The target is the endoribonuclease YbeY from Hyphomicrobium.

Target sequence: MSPVAPVTNAPPANGTDDAQADADPPISLDIDVVHEDGDWAAVAGADALVREAAAALAAELAPIEGEVCVALSSDAQVAELNGSYRGKPAPTNVLSFPAVPMLPVDGEPRFLGDIVLALETMRREAAELKLPVEHHMQHLAVHGILHLLGYDHETGEEAQVMESLEIRILARLGIPDPYAAAGELVENS

Starting minibinder sequence: MSEKYLKKMLKLIESLAEEFYERQMRKTGDEEEVLKKVKIFREQAKKFFEENPVDKQLKKQSPIN

A model of the two together, with the target as the first chain:
């Protein structure tokens, strides 16, 4: 594994490391942000917030590789999707659509799937929880991408694993443990 | 394979191929190269669904919150 090819101005796909020592970053989540619906101008830097959340996730789970599409959308579109796919036409804060697990085209990253964020529900929840909207948005993005990676919370053990990852990833972003208030209430009550 | 099932499979493959096309065009904007990859993508999707029934895959691909 000693790729010694000269550096080129094209992205040389010499596998792993011909232009670098062995210190290349072990992350590669390709994030594609698409504006589908909703007034996302109301959230300053929404695209950057998503990319930062994905980068923190990739750093925590390194090595990791894949492509994710993040759709910035609305309660209306999410309710329609929820109705079409789950039979319950009601909004929710984030929906994750895992990709069909087929092999990627050579030279392309594995497509992990889509997540869809509902602007109005997200903003309402942030206000109710007294959170900066930016923190809540990044938590929902992390939560949605973890579902694409196969994490779930159907059992208490699964929830503990997934929540522990969320806490560590959000800590990289300077975001306080989103579950601490619920835990404190249980312990103090 | 029933004619109804085949139509369902081909419709799903074209939907996935259209999404792949759009993602690739956003990355590079090189339609000629993208169309070559889309042809390969269709072939791989067809092979996948011949081994993995469409109705089962659609059920497993329900969105998660």
């Amino acid at each position: 594994m000693s790729p010694v090819a000269p550096v080129t101005n094209a992205p040389p796909a010499n596998g792993t490391d011909d232009a670098q020592a062995d210190a290349d970053p072990p992350i590669s989540l390709d994030i594609d942000v698409v504006h589908e619906d909703g007034d996302w101008a109301a959230v300053a830097g929404a695209d950057a917030l998503v990319r930062e959340a994905a980068a923190a996730l990739a750093a925590e789970l390194a090595p990791i590789e894949g492509e994710v599409c993040v759709a910035l959308s609305s309660d209306a579109q999410v309710a329609e999707l929820n109705g079409s796919y789950r039979g319950k036409p009601a909004p929710t804060n984030v929906l994750s659509f895992p990709a069909v697990p087929m092999l990627p085209v050579d030279g392309e990253p594995r497509f992990l799937g889509d997540i869809v964020l509902a602007l109005e529900t997200m903003r309402r929840e942030a206000a109710e929880l007294k959170l900066p909207v930016e923190h809540h948005m990044q938590h929902l993005a992390v939560h949605g991408i973890l579902h694409l990676l196969g994490y779930d919370h159907e059992t208490g053990e699964e929830a503990q694993v997934m929540e522990s990852l969320e806490i560590r990833i959000l800590a990289r972003l300077g975001i306080p443990d989103p579950y601490a208030a619920a835990g404190e209430l249980v312990e103090n009550s | 394979m029933s004619e109804k099932y085949l139509k369902k499979m081909l419709k799903l493959i074209e939907s996935l191929a259209e999404e792949f096309y759009e993602r690739q065009m956003r990355k590079t904007g090189d339609e000629e190269e993208v169309l070559k990859k889309v042809k390969i993508f269709r072939e791989q999707a067809k092979k996948f669904f011949e081994e993995n029934p469409v109705d089962k895959q659609l059920k497993k691909q329900s969105p998660i919150n």

All structures and outcomes described here were computed, and none was measured in an experiment.

The first mutant combined K27Y, K37S, S62R and P63K. Binder K27 had formed salt bridges with target E67 and E108, and K37 with E108 while touching V105. In the binder's tail, S62 had grazed the target and P63 had rested against target Y85, R86, L95 and F97. The result was a large predicted loss. The mutant could not be placed reliably, perhaps because it gave up both charge pairing and the proline's fit.

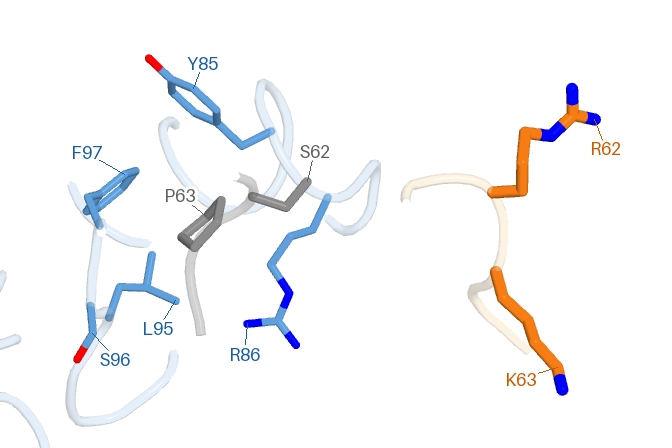
P63K and S62R overlaid on the earlier pose near target Y85, R86 and F97, with old side chains gray, new ones orange and target residues blue. Here and below, any dashes link polar atoms that lie close in one sampled model; the text goes by what most predictions agree on, which may be fewer bonds.

Next came Q24Y, Q57S and I64T. Binder Q24 had hydrogen-bonded to target E108, Q57 had brushed P101, and I64 had touched P98 and H147 while pairing backbones with S96. A predicted loss followed. Y24 kept the bond to E108, while S57 drifted out of contact. T64 kept the backbone pairing and hydrogen-bonded to H147 but left P98, so reduced nonpolar contact may have contributed.

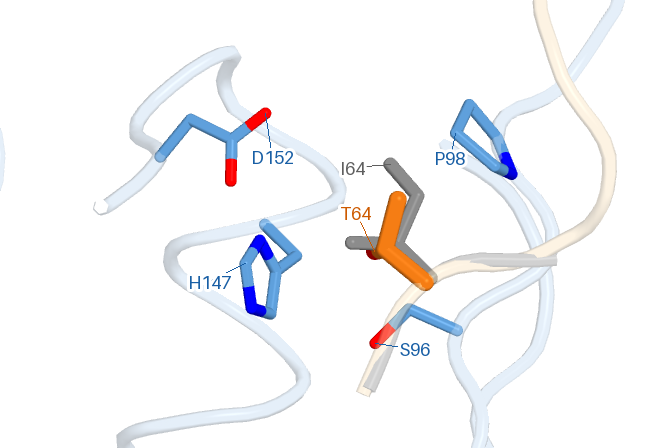
I64T beside target S96, P98 and H147.

L16Q and F20I in the binder's first helix were tried with F41W and Q44M in its second. L16 had skimmed target V100, F20 had touched V105, F41 had covered M102 and V105, and Q44 had hydrogen-bonded to the backbone of L103 and P104. The predicted loss was large, with no dependable pose. Methionine cannot replace those hydrogen bonds, and reshaping both phenylalanines may have spoiled the fit to this target loop.

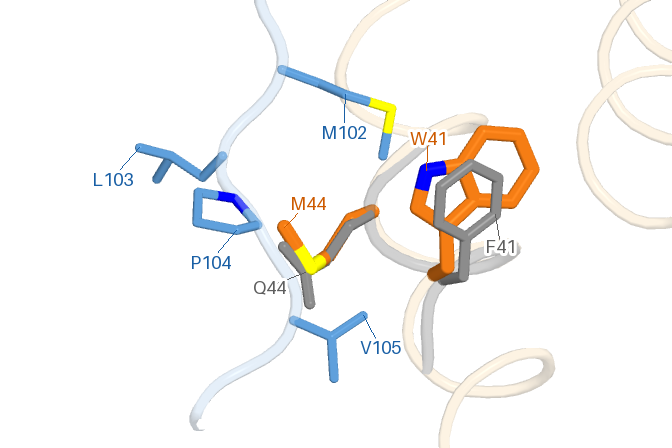
F41W and Q44M superimposed on the earlier pose beside target M102 to V105.

Another mutant carried F41Y, P63K and I64P, altering the binder's contact with target M102 and V105 and its tail contacts around Y85, S96 and H147. It brought a predicted loss. Y41 kept the phenylalanine's partners, but K63 only grazed target F97, P64 disengaged, and binder N65 lost its hydrogen bonds to target R86 and T92. The tail was the likely cause, since proline has no backbone NH to donate to a neighboring strand.

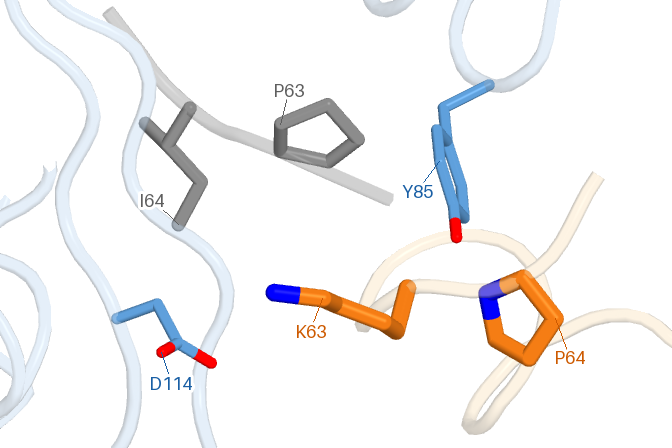
P63K and I64P with target Y85 and D114, the old binder laid onto the new pose.

F20Y, K27E and N65R changed the binder's ring against target V105, its lysine between E67 and E108, and the terminal asparagine bonded to R86 and T92. This mutant suffered a large predicted loss. Its position was uncertain, but repulsion is plausible: E27 would face target glutamates, and R65 a target arginine.

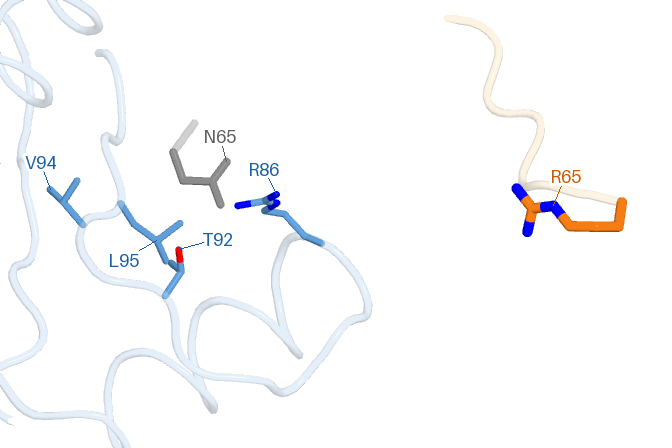
N65R laid onto the earlier pose among target R86, T92, V94 and L95.

K27E was then combined with Q61R and I64L. Besides the lysine's salt bridges, these swaps involved binder Q61, against target V100, and I64, against P98 and H147. The outcome was a large predicted loss, without a trustworthy pose. The charge reversal was again suspect, although an arginine beside a nonpolar surface or a differently branched residue at 64 could also have mattered.

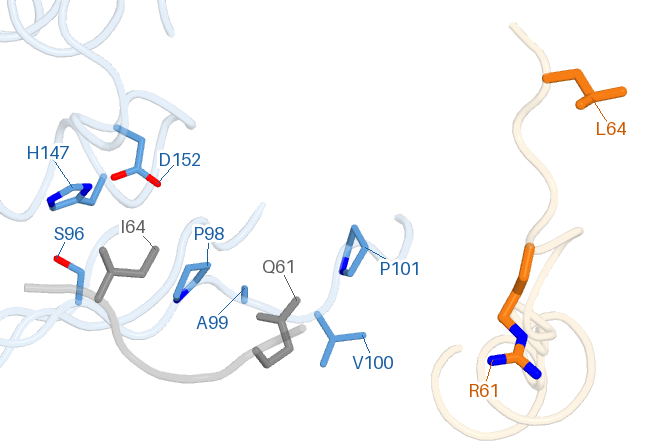
Q61R and I64L overlaid on the earlier pose near target P98, V100 and H147.

I40Y, F49L and P63S replaced binder residues that had touched target V105, V100 and the Y85/F97 patch, respectively. A large predicted loss resulted, and no binding arrangement was well supported. Serine offers less nonpolar surface and more backbone freedom than proline, which may have loosened the tail while the other swaps disturbed the helix's fit.

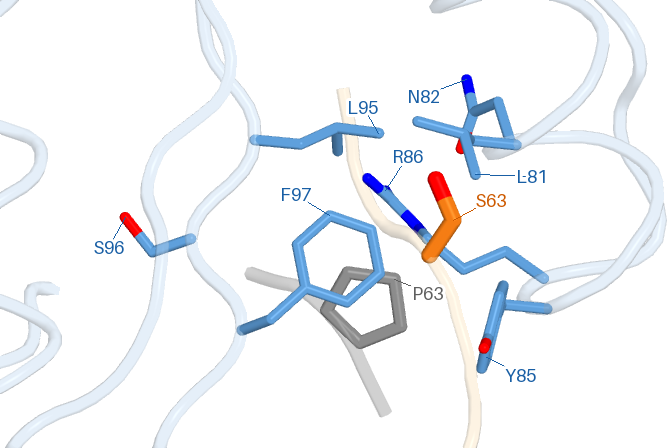
P63S set on the earlier pose near target Y85, R86, L95 and F97.

The next mutant held R23T, I40F, F48Y and S62Q. Binder R23 had paired with target E67 and leaned on F111, I40 had met V105, F48 had spanned V100, P101 and M102, and S62 had made only glancing contact. The prediction was a large loss, with the placement unresolved. Threonine lacks arginine's reach and charge, and the larger side chains at 40 and 48 may have crowded the target loop.

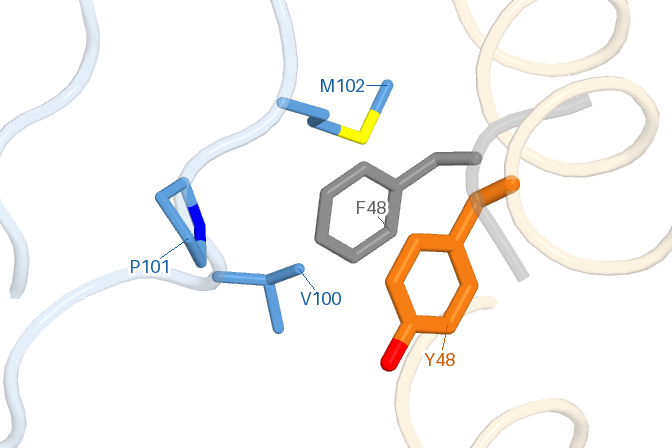
F48Y superimposed on the earlier pose beside target V100, P101 and M102.

Y5E, E19K and Q61L followed. Binder Y5 and E19 had made no lasting contact, whereas Q61 had touched target V100. This gave a predicted gain and became the working design. L61 reached both A99 and V100 on the target strand, and binder L16 settled against V100, while E5 and K19 stayed unengaged. Leucine probably suited this nonpolar surface better than glutamine, though its effect was not isolated.

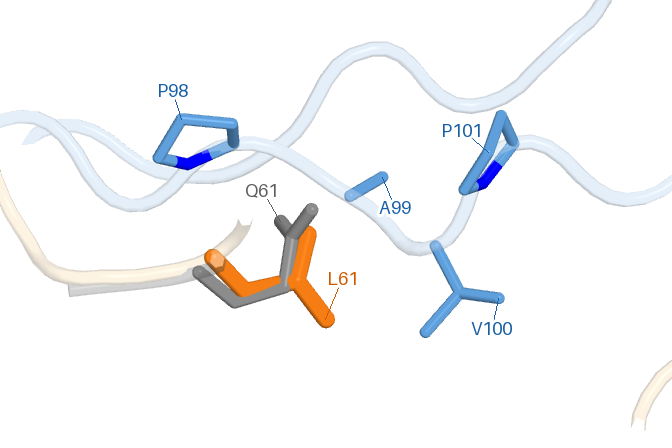
Q61L beside target P98, A99, V100 and P101.

R23V, K37R and Q44N were made on that design. Binder R23 had paired with target E67, K37 with E108, and Q44 had bonded to the backbone of L103 and P104. They produced a large predicted loss and no reliable pose. Valine cannot form a salt bridge, and asparagine may have been too short to reach the loop; the charge at 37 was preserved.

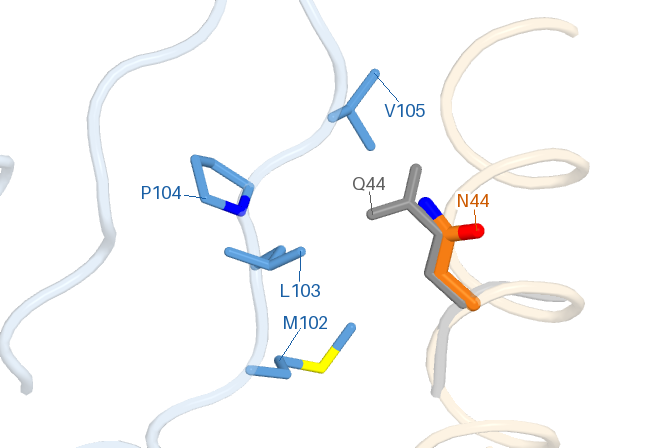
Q44N laid onto the earlier pose near target L103 and P104.

S15K, Q44R and S62K altered a binder serine without a regular partner, the glutamine bonded to the target loop's backbone, and a serine skimming target S96 and P98. A predicted gain made this the working design. R44 kept a hydrogen bond to the P104 backbone, lay against L103 and added a salt bridge with D106. K15 was unengaged, K62 remained peripheral, and binder N65 lost a backbone bond to target H143. Arginine's combination of length, hydrogen bonding and charge was the likeliest explanation.

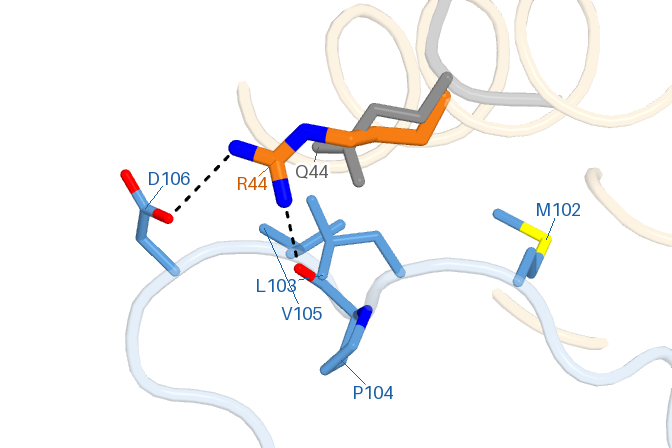
Q44R with target L103, P104 and D106.

K27N, K62L and I64V came next. Binder K27 had bridged target E67 and E108, K62 had lightly touched Y85, S96 and P98, and I64 had engaged S96 and H147. The predicted loss was large, and the binder's placement doubtful. As with tyrosine and glutamate at 27, losing the positive charge was a plausible cause, although the tail changed too.

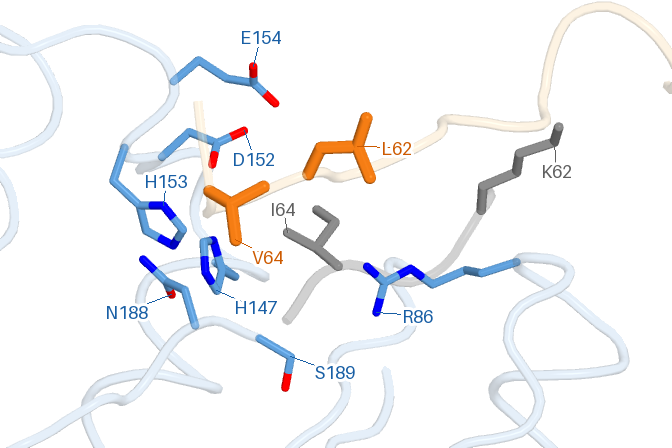
I64V and K62L overlaid on the earlier pose near target R86, H147 and D152.

L16E, F41M, K56E and Q57T were tested together. Binder L16 had been only lightly touching target V100 in the working design, F41 had covered M102 and V105, K56 had no steady partner, and Q57 had brushed P101. The mutant showed a predicted gain and was carried forward. E16 and binder L12 now rested on target V100, M41 retained only M102, and E56 and T57 stood clear. Closer packing around V100 may have helped, but the contacts did not clearly explain the gain.

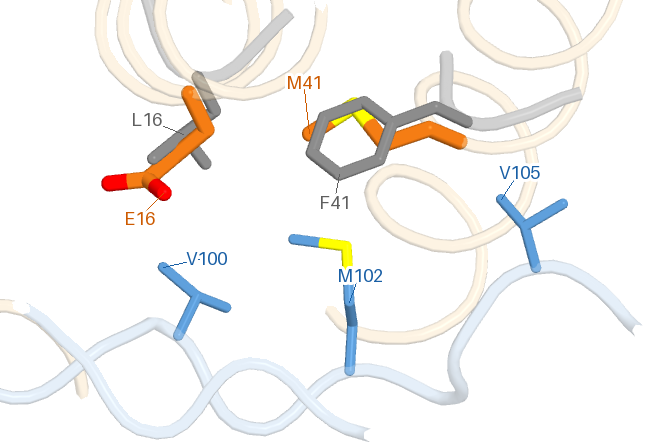
F41M and L16E beside target V100, M102 and V105.

The following swaps were K15G, K37E, F49Y and N65P. By then binder K15 was hydrogen-bonded to target Y85; K37 paired with E108, F49 touched V100, and N65 bonded to R86, T92, H147 and H153. A large predicted loss ensued. G15 made no contact, E37 put a negative charge near target E108, and P65 retained the backbone bond to H147 as its only hydrogen bond. Y49 stayed on V100, but binder L12 left it. Repulsion and lost hydrogen bonds probably compounded each other.

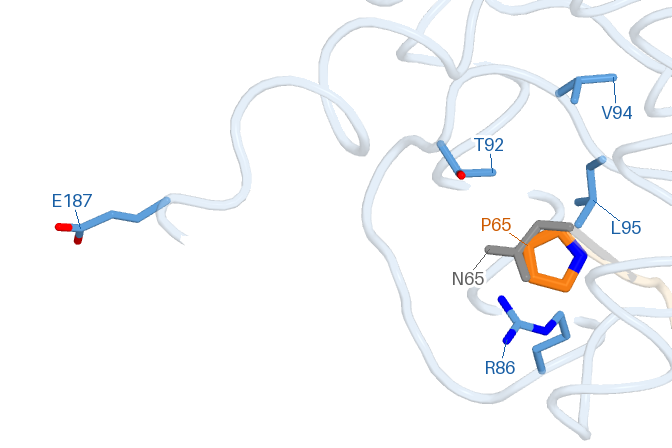
N65P near target R86, T92, V94 and L95.

L12F, K19L, R26K and F48G changed a binder leucine on target V100, a lysine now paired with D114, an arginine engaging D32 and V34, and the ring spanning V100 to M102. The mutant incurred a large predicted loss and could not be positioned with confidence. Glycine removes the entire ring and tends to weaken helices, while leucine cannot pair with D114, so either could have contributed.

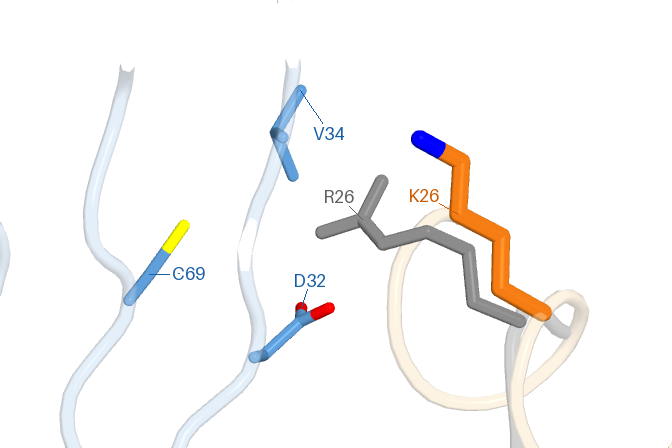
R26K set on the earlier pose beside target D32, V34 and C69.

L12H, M41F and K59E involved binder L12 on target V100, M41 on M102, and K59, which had no persistent contact. The prediction was essentially unchanged, and the working design was retained. H12 stayed on V100 and F41 regained V105, while binder E16 left V100 and E59 remained free. Barring offsetting effects, position 41 accepted either phenylalanine or methionine, suggesting that F41M had not driven the earlier gain.

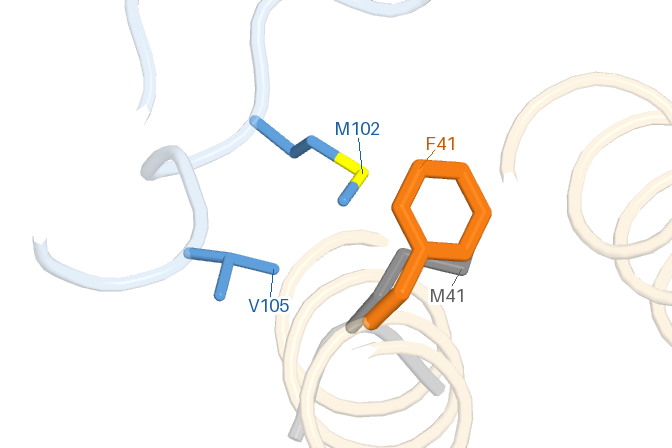
M41F beside target M102 and V105.

A45V, F48A, K62Y and I64S were also combined. Binder A45 had touched target M102, F48 had covered V100 to M102, K62 had grazed S96 and P98, and I64 had engaged S96 and H147. This was a large predicted loss. V45 shifted to V100, Y62 met R86, and S64 kept the isoleucine's partners, but A48 scarcely reached V100 and P101. New contacts from binder M41 and R44 to the target loop apparently could not compensate for the missing ring.

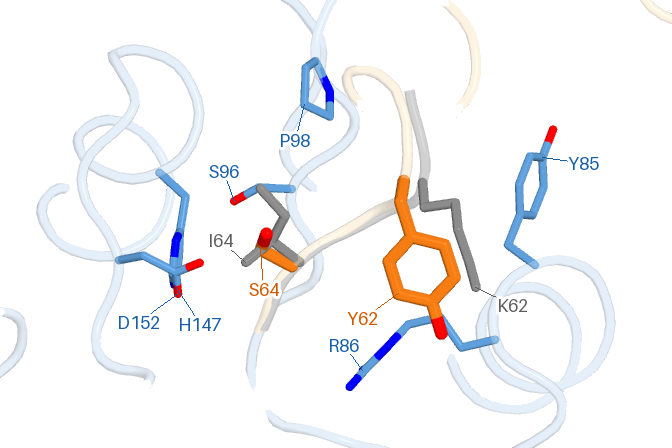
I64S and K62Y near target R86, S96 and H147.

The best design overall carried Y5E, S15K, L16E, E19K, F41M, Q44R, K56E, Q57T, Q61L and S62K. It represented a large predicted gain over the start, with a confidently modelled interface.

Final sequence: MSEKELKKMLKLIEKEAEKFYERQMRKTGDEEEVLKKVKIMRERAKKFFEENPVDETLKKLKPIN

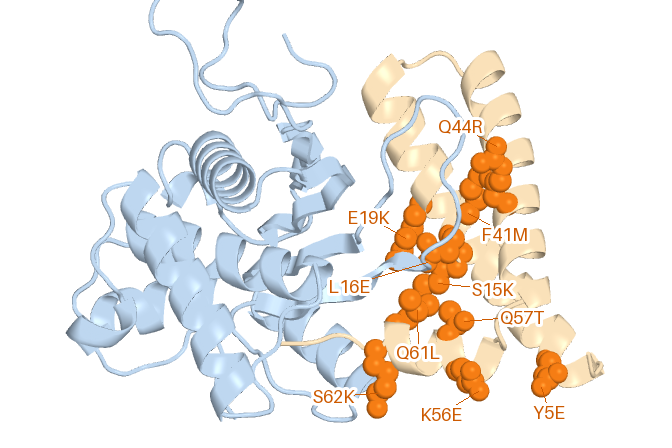
The final complex, with the target pale blue, the binder pale orange and side chains that differ from the start as orange spheres.

The predictions favor a binder that covers the target's nonpolar stretch from P98 to V105 and answers the nearby acidic residues with positive charge, although every swap was judged in combination with others. The nonpolar cover came from binder F20, I40, A45, F48, F49 and L61, with methionine or phenylalanine at 41. The favored charges were R23 and K27 facing target E67, K27 and K37 facing E108, R26 facing D32, K19 facing D114, and R44 reaching D106 and the loop backbone.

In the binder's tail, the predictions favor P63 against the target's Y85/F97 patch, I64 pairing backbones with S96 beside H147, and N65 hydrogen-bonding to R86 and T92. They argue against removing or reversing the positive charges at 23, 27 and 37, shrinking F48, placing aromatic rings at 40, or replacing the tail's P63, I64 and N65.